The site on this cupin type-2 domain-containing protein, from bacteria, consists of β-strands and loops in which aliphatic side chains lie among hydroxyl and charged groups. A binder must cover the nonpolar surface without leaving buried polar groups short of partners. All structures and binding effects here come from computation, not measurement.

Target sequence: MRSILTSRVVGATGSVNFIDLTVVPSGSDIGVHTHADDNEEIYVVVSGTATMMVDGRRIAVSAGDVVVNRPGGTHGLWNTGAEELRLVVIEVPVGARGRAGS

Starting design, a 93-residue minibinder: GALKKLFEALKKQFKKLLEELEEVEDEELFEKIFNQLVGIVKILKFNSGEMKDPSEADEFAEKMEKIKTRKEKIKAMKDAYKEIEKIEFKDDQ

The predicted pose of the binder on its target:
Amino acid sequence: MRSILTSRVVGATGSVNFIDLTVVPSGSDIGVHTHADDNEEIYVVVSGTATMMVDGRRIAVSAGDVVVNRPGGTHGLWNTGAEELRLVVIEVPVGARGRAGS
Amino acid sequence: GALKKLFEALKKQFKKLLEELEEVEDEELFEKIFNQLVGIVKILKFNSGEMKDPSEADEFAEKMEKIKTRKEKIKAMKDAYKEIEKIEFKDDQ
Repeated sequence: MRSILTSRVVGATGSVNFIDLTVVPSGSDIGVHTHADDNEEIYVVVSGTATMMVDGRRIAVSAGDVVVNRPGGTHGLWNTGAEELRLVVIEVPVGARGRAGS
Repeated sequence: GALKKLFEALKKQFKKLLEELEEVEDEELFEKIFNQLVGIVKILKFNSGEMKDPSEADEFAEKMEKIKTRKEKIKAMKDAYKEIEKIEFKDDQ
């Protein structure tokens, strides 16, 4: 099976919408998509390697890297390595259009 | 860096919630706090590699839900804390 595997954690902290514990098998990907304006997603690479596209920029990532996917931005990820990629995905709520200070 | 600080903050939050779990009398609130603790264990152990696969995190949560008594649930989280306390996060090396 080459599908992405995810376990979602809700409520661990009141500051985030959820935290996904995710494995991307070798040769699999998270498809490119555009995010809503009311959240950002933070990708934390636990182990493995991948190539990401973030708002038109290609970024190589590996263990320890943290990538912020901005509200309204476009991103994707491909595991072109031989080993599984393990990440933590954190969705953080933000104000639409970047309203200051709440 | 920032990732290590996040996980260390989750460890501290775990300890605070565990202290609350031992004192709470309301059953609904007890279960809510217990589930929060389980979630933090899943996050920290997945990040450390002790739970390599999301299915292992789900299996852990299912085991925790099957525990019958408050005393056993509290003991399970105290045991988990001892394991979590030993984890060193390597995001900044």

## Candidate 1: K52F

The substitution K52F lies in a binder loop. The starting design has no reliable placement on the target, so K52 has no assignable contacts. If K52F is applied, predicted binding goes up, and this becomes the current lead. F52 hydrogen-bonds through its backbone to target R86. Lysine could do the same, so the ring may help indirectly, by settling the loop.

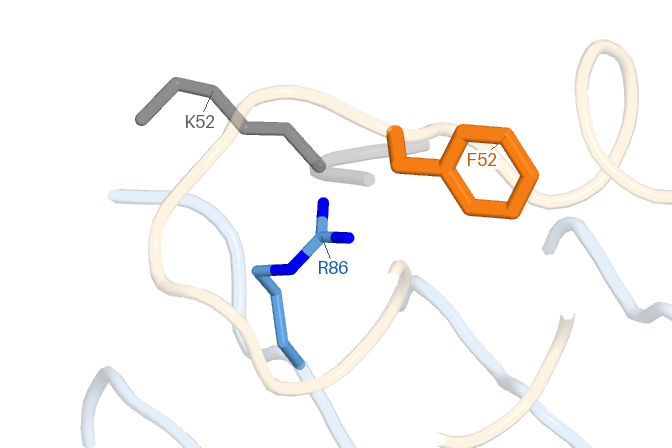
K52F near target R86, with the old side chain in gray, the new one in orange and target residues in blue. In every panel, a dashed line is a polar contact in that particular model; the text follows the consensus of the predictions, so the two can differ.

## Candidate 2: Q36E, K42Q, M51R

In helix 2, binder Q36 grazes target G11 and A12, while binder K42 hydrogen-bonds to target S7 and rests against V9. Loop residue M51 brushes target E84. The computed outcome is strongly negative for binding, and the current lead stands. The complex loses its defined arrangement, and no single substitution can be blamed.

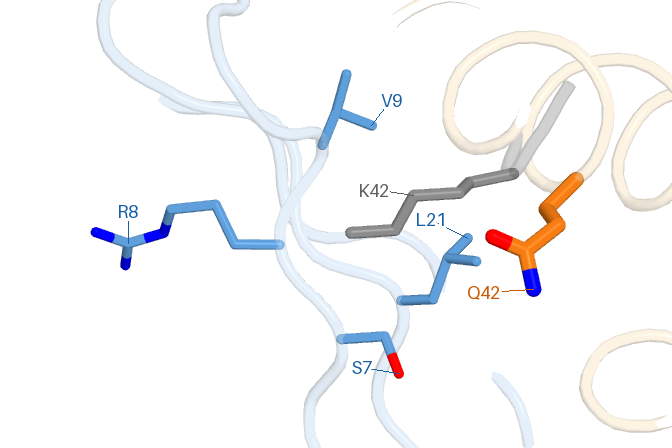
K42Q with target S7, R8, V9 and L21.

## Candidate 3: K42Q

Here only the binder lysine contacting target S7 and V9 changes. When K42Q is applied, binding should weaken, so it is not retained. Q42 bonds instead to the backbone of target V10, which binder N35 now also touches. In this background, the new contacts apparently do not repay those lost.

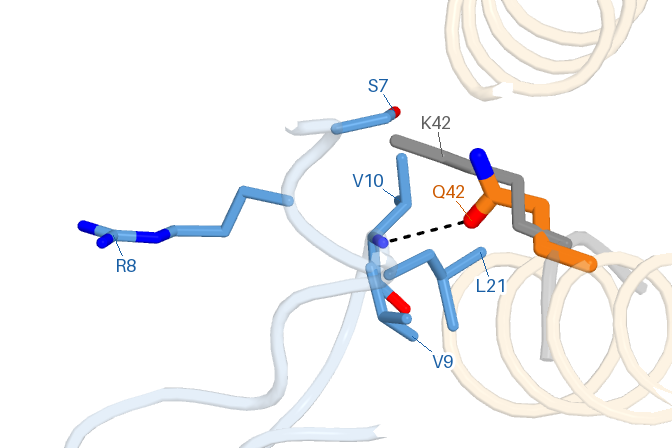
K42Q with target S7, R8, V9, V10 and L21.

## Candidate 4: N47I

Binder N47, in helix 2, lies against target V46. The N47I variant performs better in prediction than the current lead and replaces it. I47 keeps the contact, binder L3 joins it at target V46, and binder I43 reaches target L21. An aliphatic side chain probably suits the valine better than an amide, which is costly to strip of water.

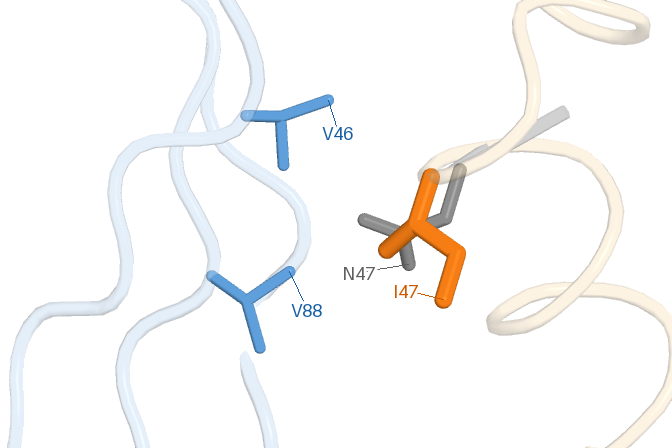
N47I with target V46 and V88.

## Candidate 5: F52D, D53N

Binder F52 now leans on target E84 and R86 and keeps its backbone bond to R86, while binder D53 skims target L5. Per the model, F52D with D53N probably impairs recognition, and both are dropped. D52 retains the backbone bond but loses the packing. Hydrogen bonds from binder Q36 to target G11 and binder F46 to target R86 also disappear. Losing the ring may loosen the loop, though D53N could contribute.

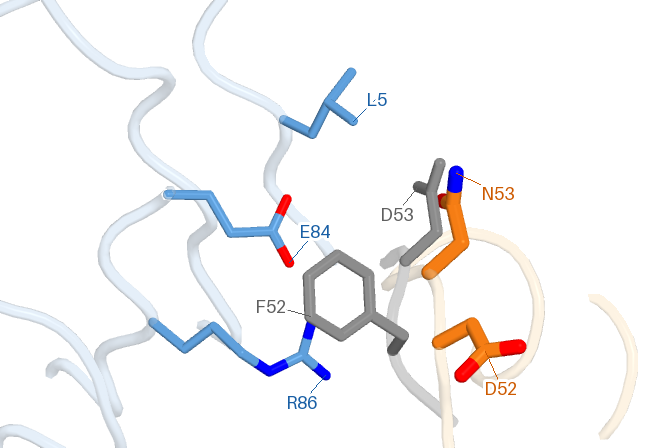
F52D and D53N with target L5, E84 and R86.

## Candidate 6: K42Q

Binder K42 still contacts target S7 and V9, but the current lead now carries I47. If K42Q is applied here, predicted binding goes up, and it is carried forward. Q42 again bonds to the backbone of target V10, and both N35 and V38 of the binder close against that valine, although some contacts elsewhere are lost. The reversal from candidate 3 shows a dependence on N47I, which perhaps changes how helix 2 sits.

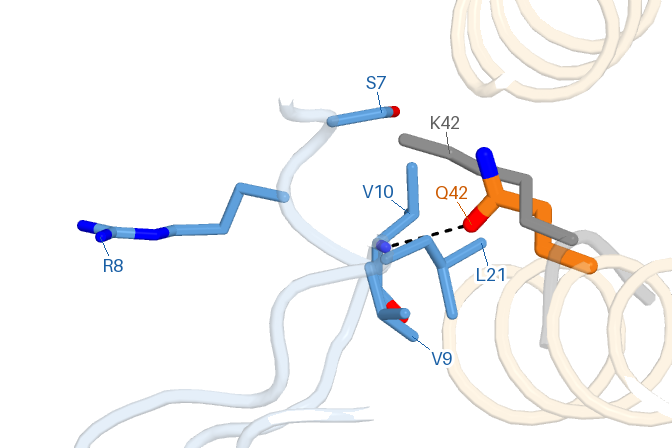
K42Q beside target S7, R8, V9, V10 and L21.

## Candidate 7: L3I, A57L

Binder L3, in helix 1, contacts target V46 and G64, and binder A57, in helix 3, only grazes target S7 and L21. The computed outcome is positive for binding, and both substitutions are kept. I3 preserves the leucine's contacts, and L57 settles against target L21. Binder Q42 adds hydrogen bonds to target S7 and the R8 backbone, and meets V9. This richer network may outweigh packing lost at target I19, T22 and R86, but neither substitution is tested alone.

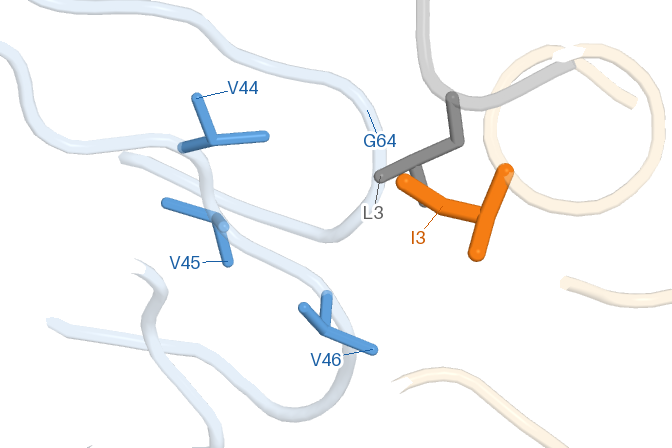
L3I with target V44, V45, V46 and G64.

## Candidate 8: V38A, L57F, A61Y

Binder V38 rests on target V10, binder L57 meets target L21, and binder A61 in helix 3 just reaches V10. When these substitutions are applied, binding should weaken sharply, and none is kept. A38 has no stable contact, F57 shifts to target S7, and Y61 merely brushes target V9. Binder N35 leaves V10, and binder Q42 loses its bonds to S7 and R8. The smaller alanine, the bulkier rings, or both may disturb this patch.

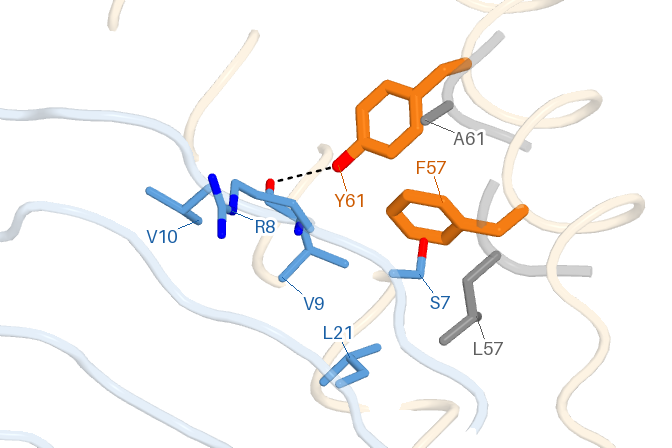
L57F and A61Y with target S7, R8, V9, V10 and L21.

## Candidate 9: F46L

Binder F46, in helix 2, nestles among target L21, T22, V23, V46, R86, L87 and V88, with a backbone hydrogen bond to R86. The F46L variant is predicted to perform far worse than the current lead and is discarded. No dependable binding mode remains. Leucine is also hydrophobic, so the ring's size and flat shape probably matter.

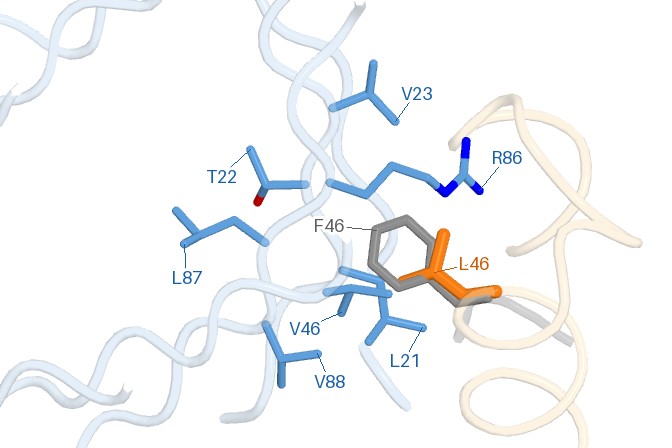
F46L laid onto the earlier design's pose, with target L21, T22, V23, V46, R86, L87 and V88.

## Candidate 10: Q42L

Binder Q42 hydrogen-bonds to target S7 and the backbones of R8 and V10, and lies against V9. Per the model, Q42L probably impairs recognition severely, so glutamine stays. The binder can no longer be placed reliably. Leucine's side chain cannot hydrogen-bond and would likely leave these polar groups unsatisfied.

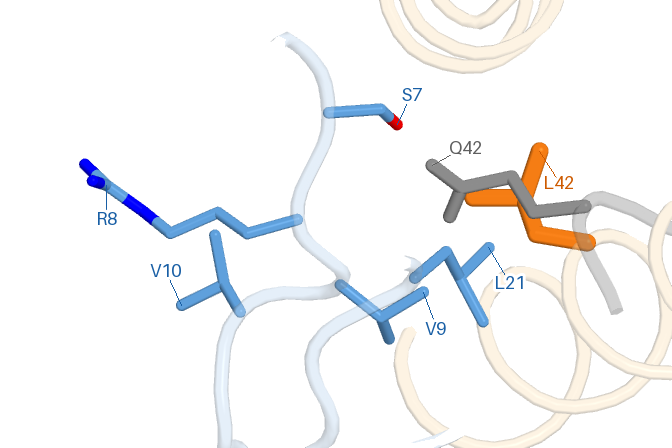
Q42L with target S7, R8, V9, V10 and L21.

## Candidate 11: A2F

Binder A2, in helix 1, makes glancing contact with target G64. If A2F is applied, predicted binding stays roughly flat, and the current lead is unchanged. F2 covers target G64 and V66, but this added contact, probably peripheral, brings no clear benefit.

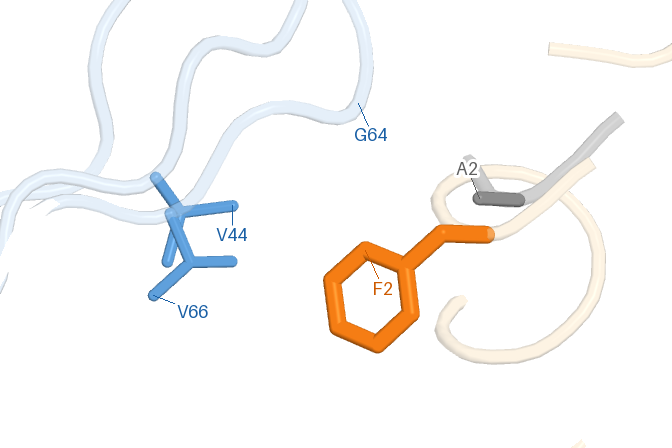
A2F with target V44, G64 and V66.

## Candidate 12: F46Q, I47M, F52Y

Binder F46 occupies the pocket around target L21, V23 and V88, binder I47 touches target V46, and binder F52 bonds through its backbone to target R86. The computed outcome is strongly negative for binding, and the set is rejected. No credible complex emerges. Glutamine in the largely nonpolar pocket is a plausible cause, consistent with candidate 9, but its effect is not isolated.

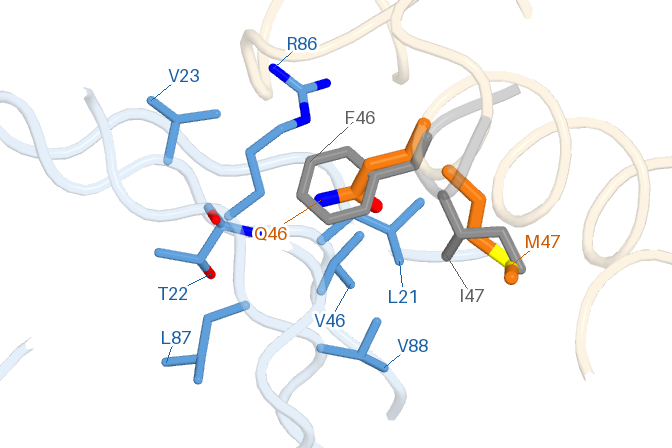
F46Q and I47M laid onto the earlier design's pose, with target residues including L21, V23, V46 and V88.

## Candidate 13: F34Y, D53T, E65Q

Binder F34 in helix 2 and E65 in helix 3 have no lasting target contact, while loop residue D53 grazes target R86. When these substitutions are applied, binding should strengthen, and the candidate becomes the current lead. Y34 stays off the target, T53 still grazes R86, Q65 brushes target V10, and binder L57 leaves target L21. These contacts do not explain the gain.

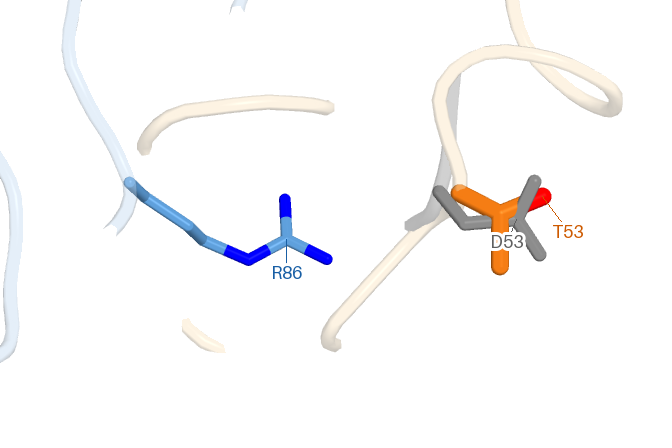
D53T with target R86.

## Candidate 14: F46Y, P54E, D58N

Binder F46 fills its pocket. In helix 3, binder P54 lies against target L5, T6, S7 and V23, and binder D58 touches and hydrogen-bonds to S7. The variant performs far worse in prediction than the current lead and is set aside. Its placement becomes uncertain. A buried hydroxyl, the loss of proline or an altered bond to S7 could each be responsible.

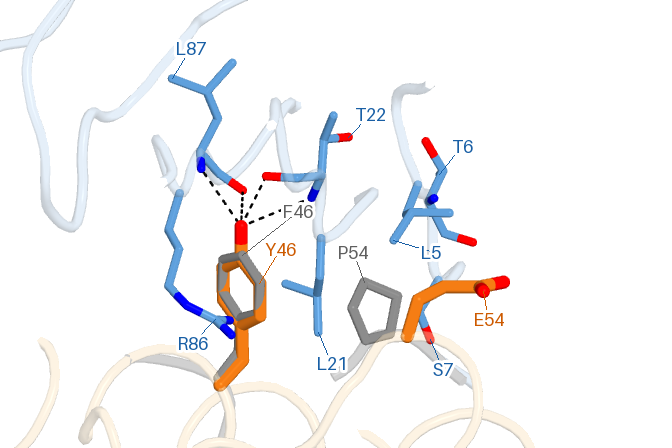
F46Y and P54E with target L5, T6, S7, L21, T22, R86 and L87.

## Candidate 15: I3V, F46L, M51N

Binder I3 contacts target V46 and G64, F46 holds the pocket, and binder M51 both leans on target R86 and bonds to it through the backbone. Per the model, this set probably impairs recognition greatly, and it is not adopted. No well-defined complex results. F46L does this alone in candidate 9, so little can be inferred about the other substitutions.

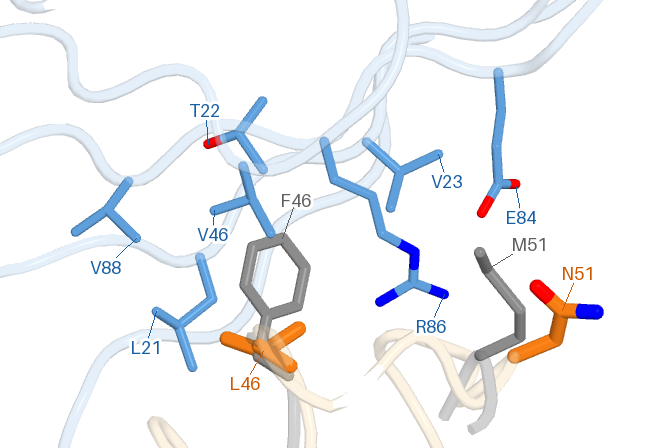
F46L and M51N laid onto the earlier design's pose, with target residues including L21, V23, E84 and R86.

## Candidate 16: P54K

Binder P54 sits against target L5, T6, S7 and V23. If P54K is applied, predicted binding goes down steeply, so proline stays. K54 keeps L5 and T6 and bonds to the T6 backbone, but loses S7 and V23. Binder I43 and L57 gain contacts, yet binder Q42 loses target S7, R8 and V9. The compact, rigid proline probably helps align this part of the interface.

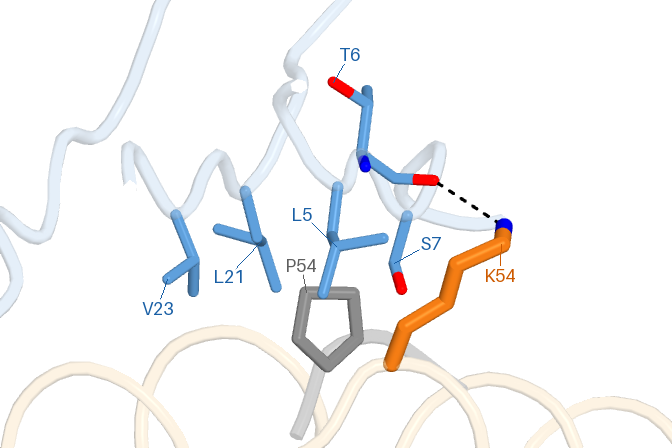
P54K with target L5, T6, S7, L21 and V23.

## What the predictions favor

The best design is candidate 13, carrying L3I, F34Y, K42Q, N47I, K52F, D53T, A57L and E65Q. It is predicted to bind far better than the starting design, with a confidently modelled interface.

Final sequence: GAIKKLFEALKKQFKKLLEELEEVEDEELFEKIYNQLVGIVQILKFISGEMFTPSELDEFAEKMQKIKTRKEKIKAMKDAYKEIEKIEFKDDQ

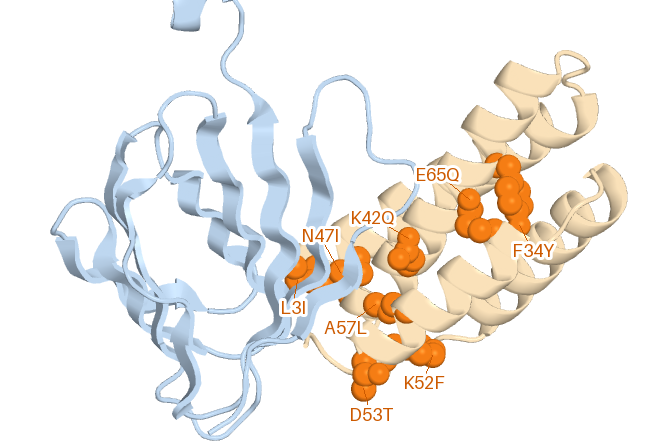
The final complex, with the target in pale blue, the binder in pale orange and side chains that differ from the start as orange spheres.

The predictions favor phenylalanine at binder position 46, in the pocket around target L21, V23 and V88, with aliphatic I3 and I47 against target V46. Binder position 42 needs a hydrogen-bonding side chain for the target's S7 to V10 stretch, preferably glutamine once I47 is present. Binder N35, V38 and I43 cover target V9 and V10. Proline is favored at binder position 54, against target L5 to S7 and V23, while binder D58 bonds to S7. The backbones of binder F46, M51 and F52 hold target R86, and phenylalanine is preferred to lysine at 52.

The predictions argue against shrinking binder F46, making position 42 nonpolar or putting lysine at 54. Combinations that place a polar group at 46, aspartate at 52 or aromatic rings at 57 and 61 also fare poorly, though the individual effects are unresolved.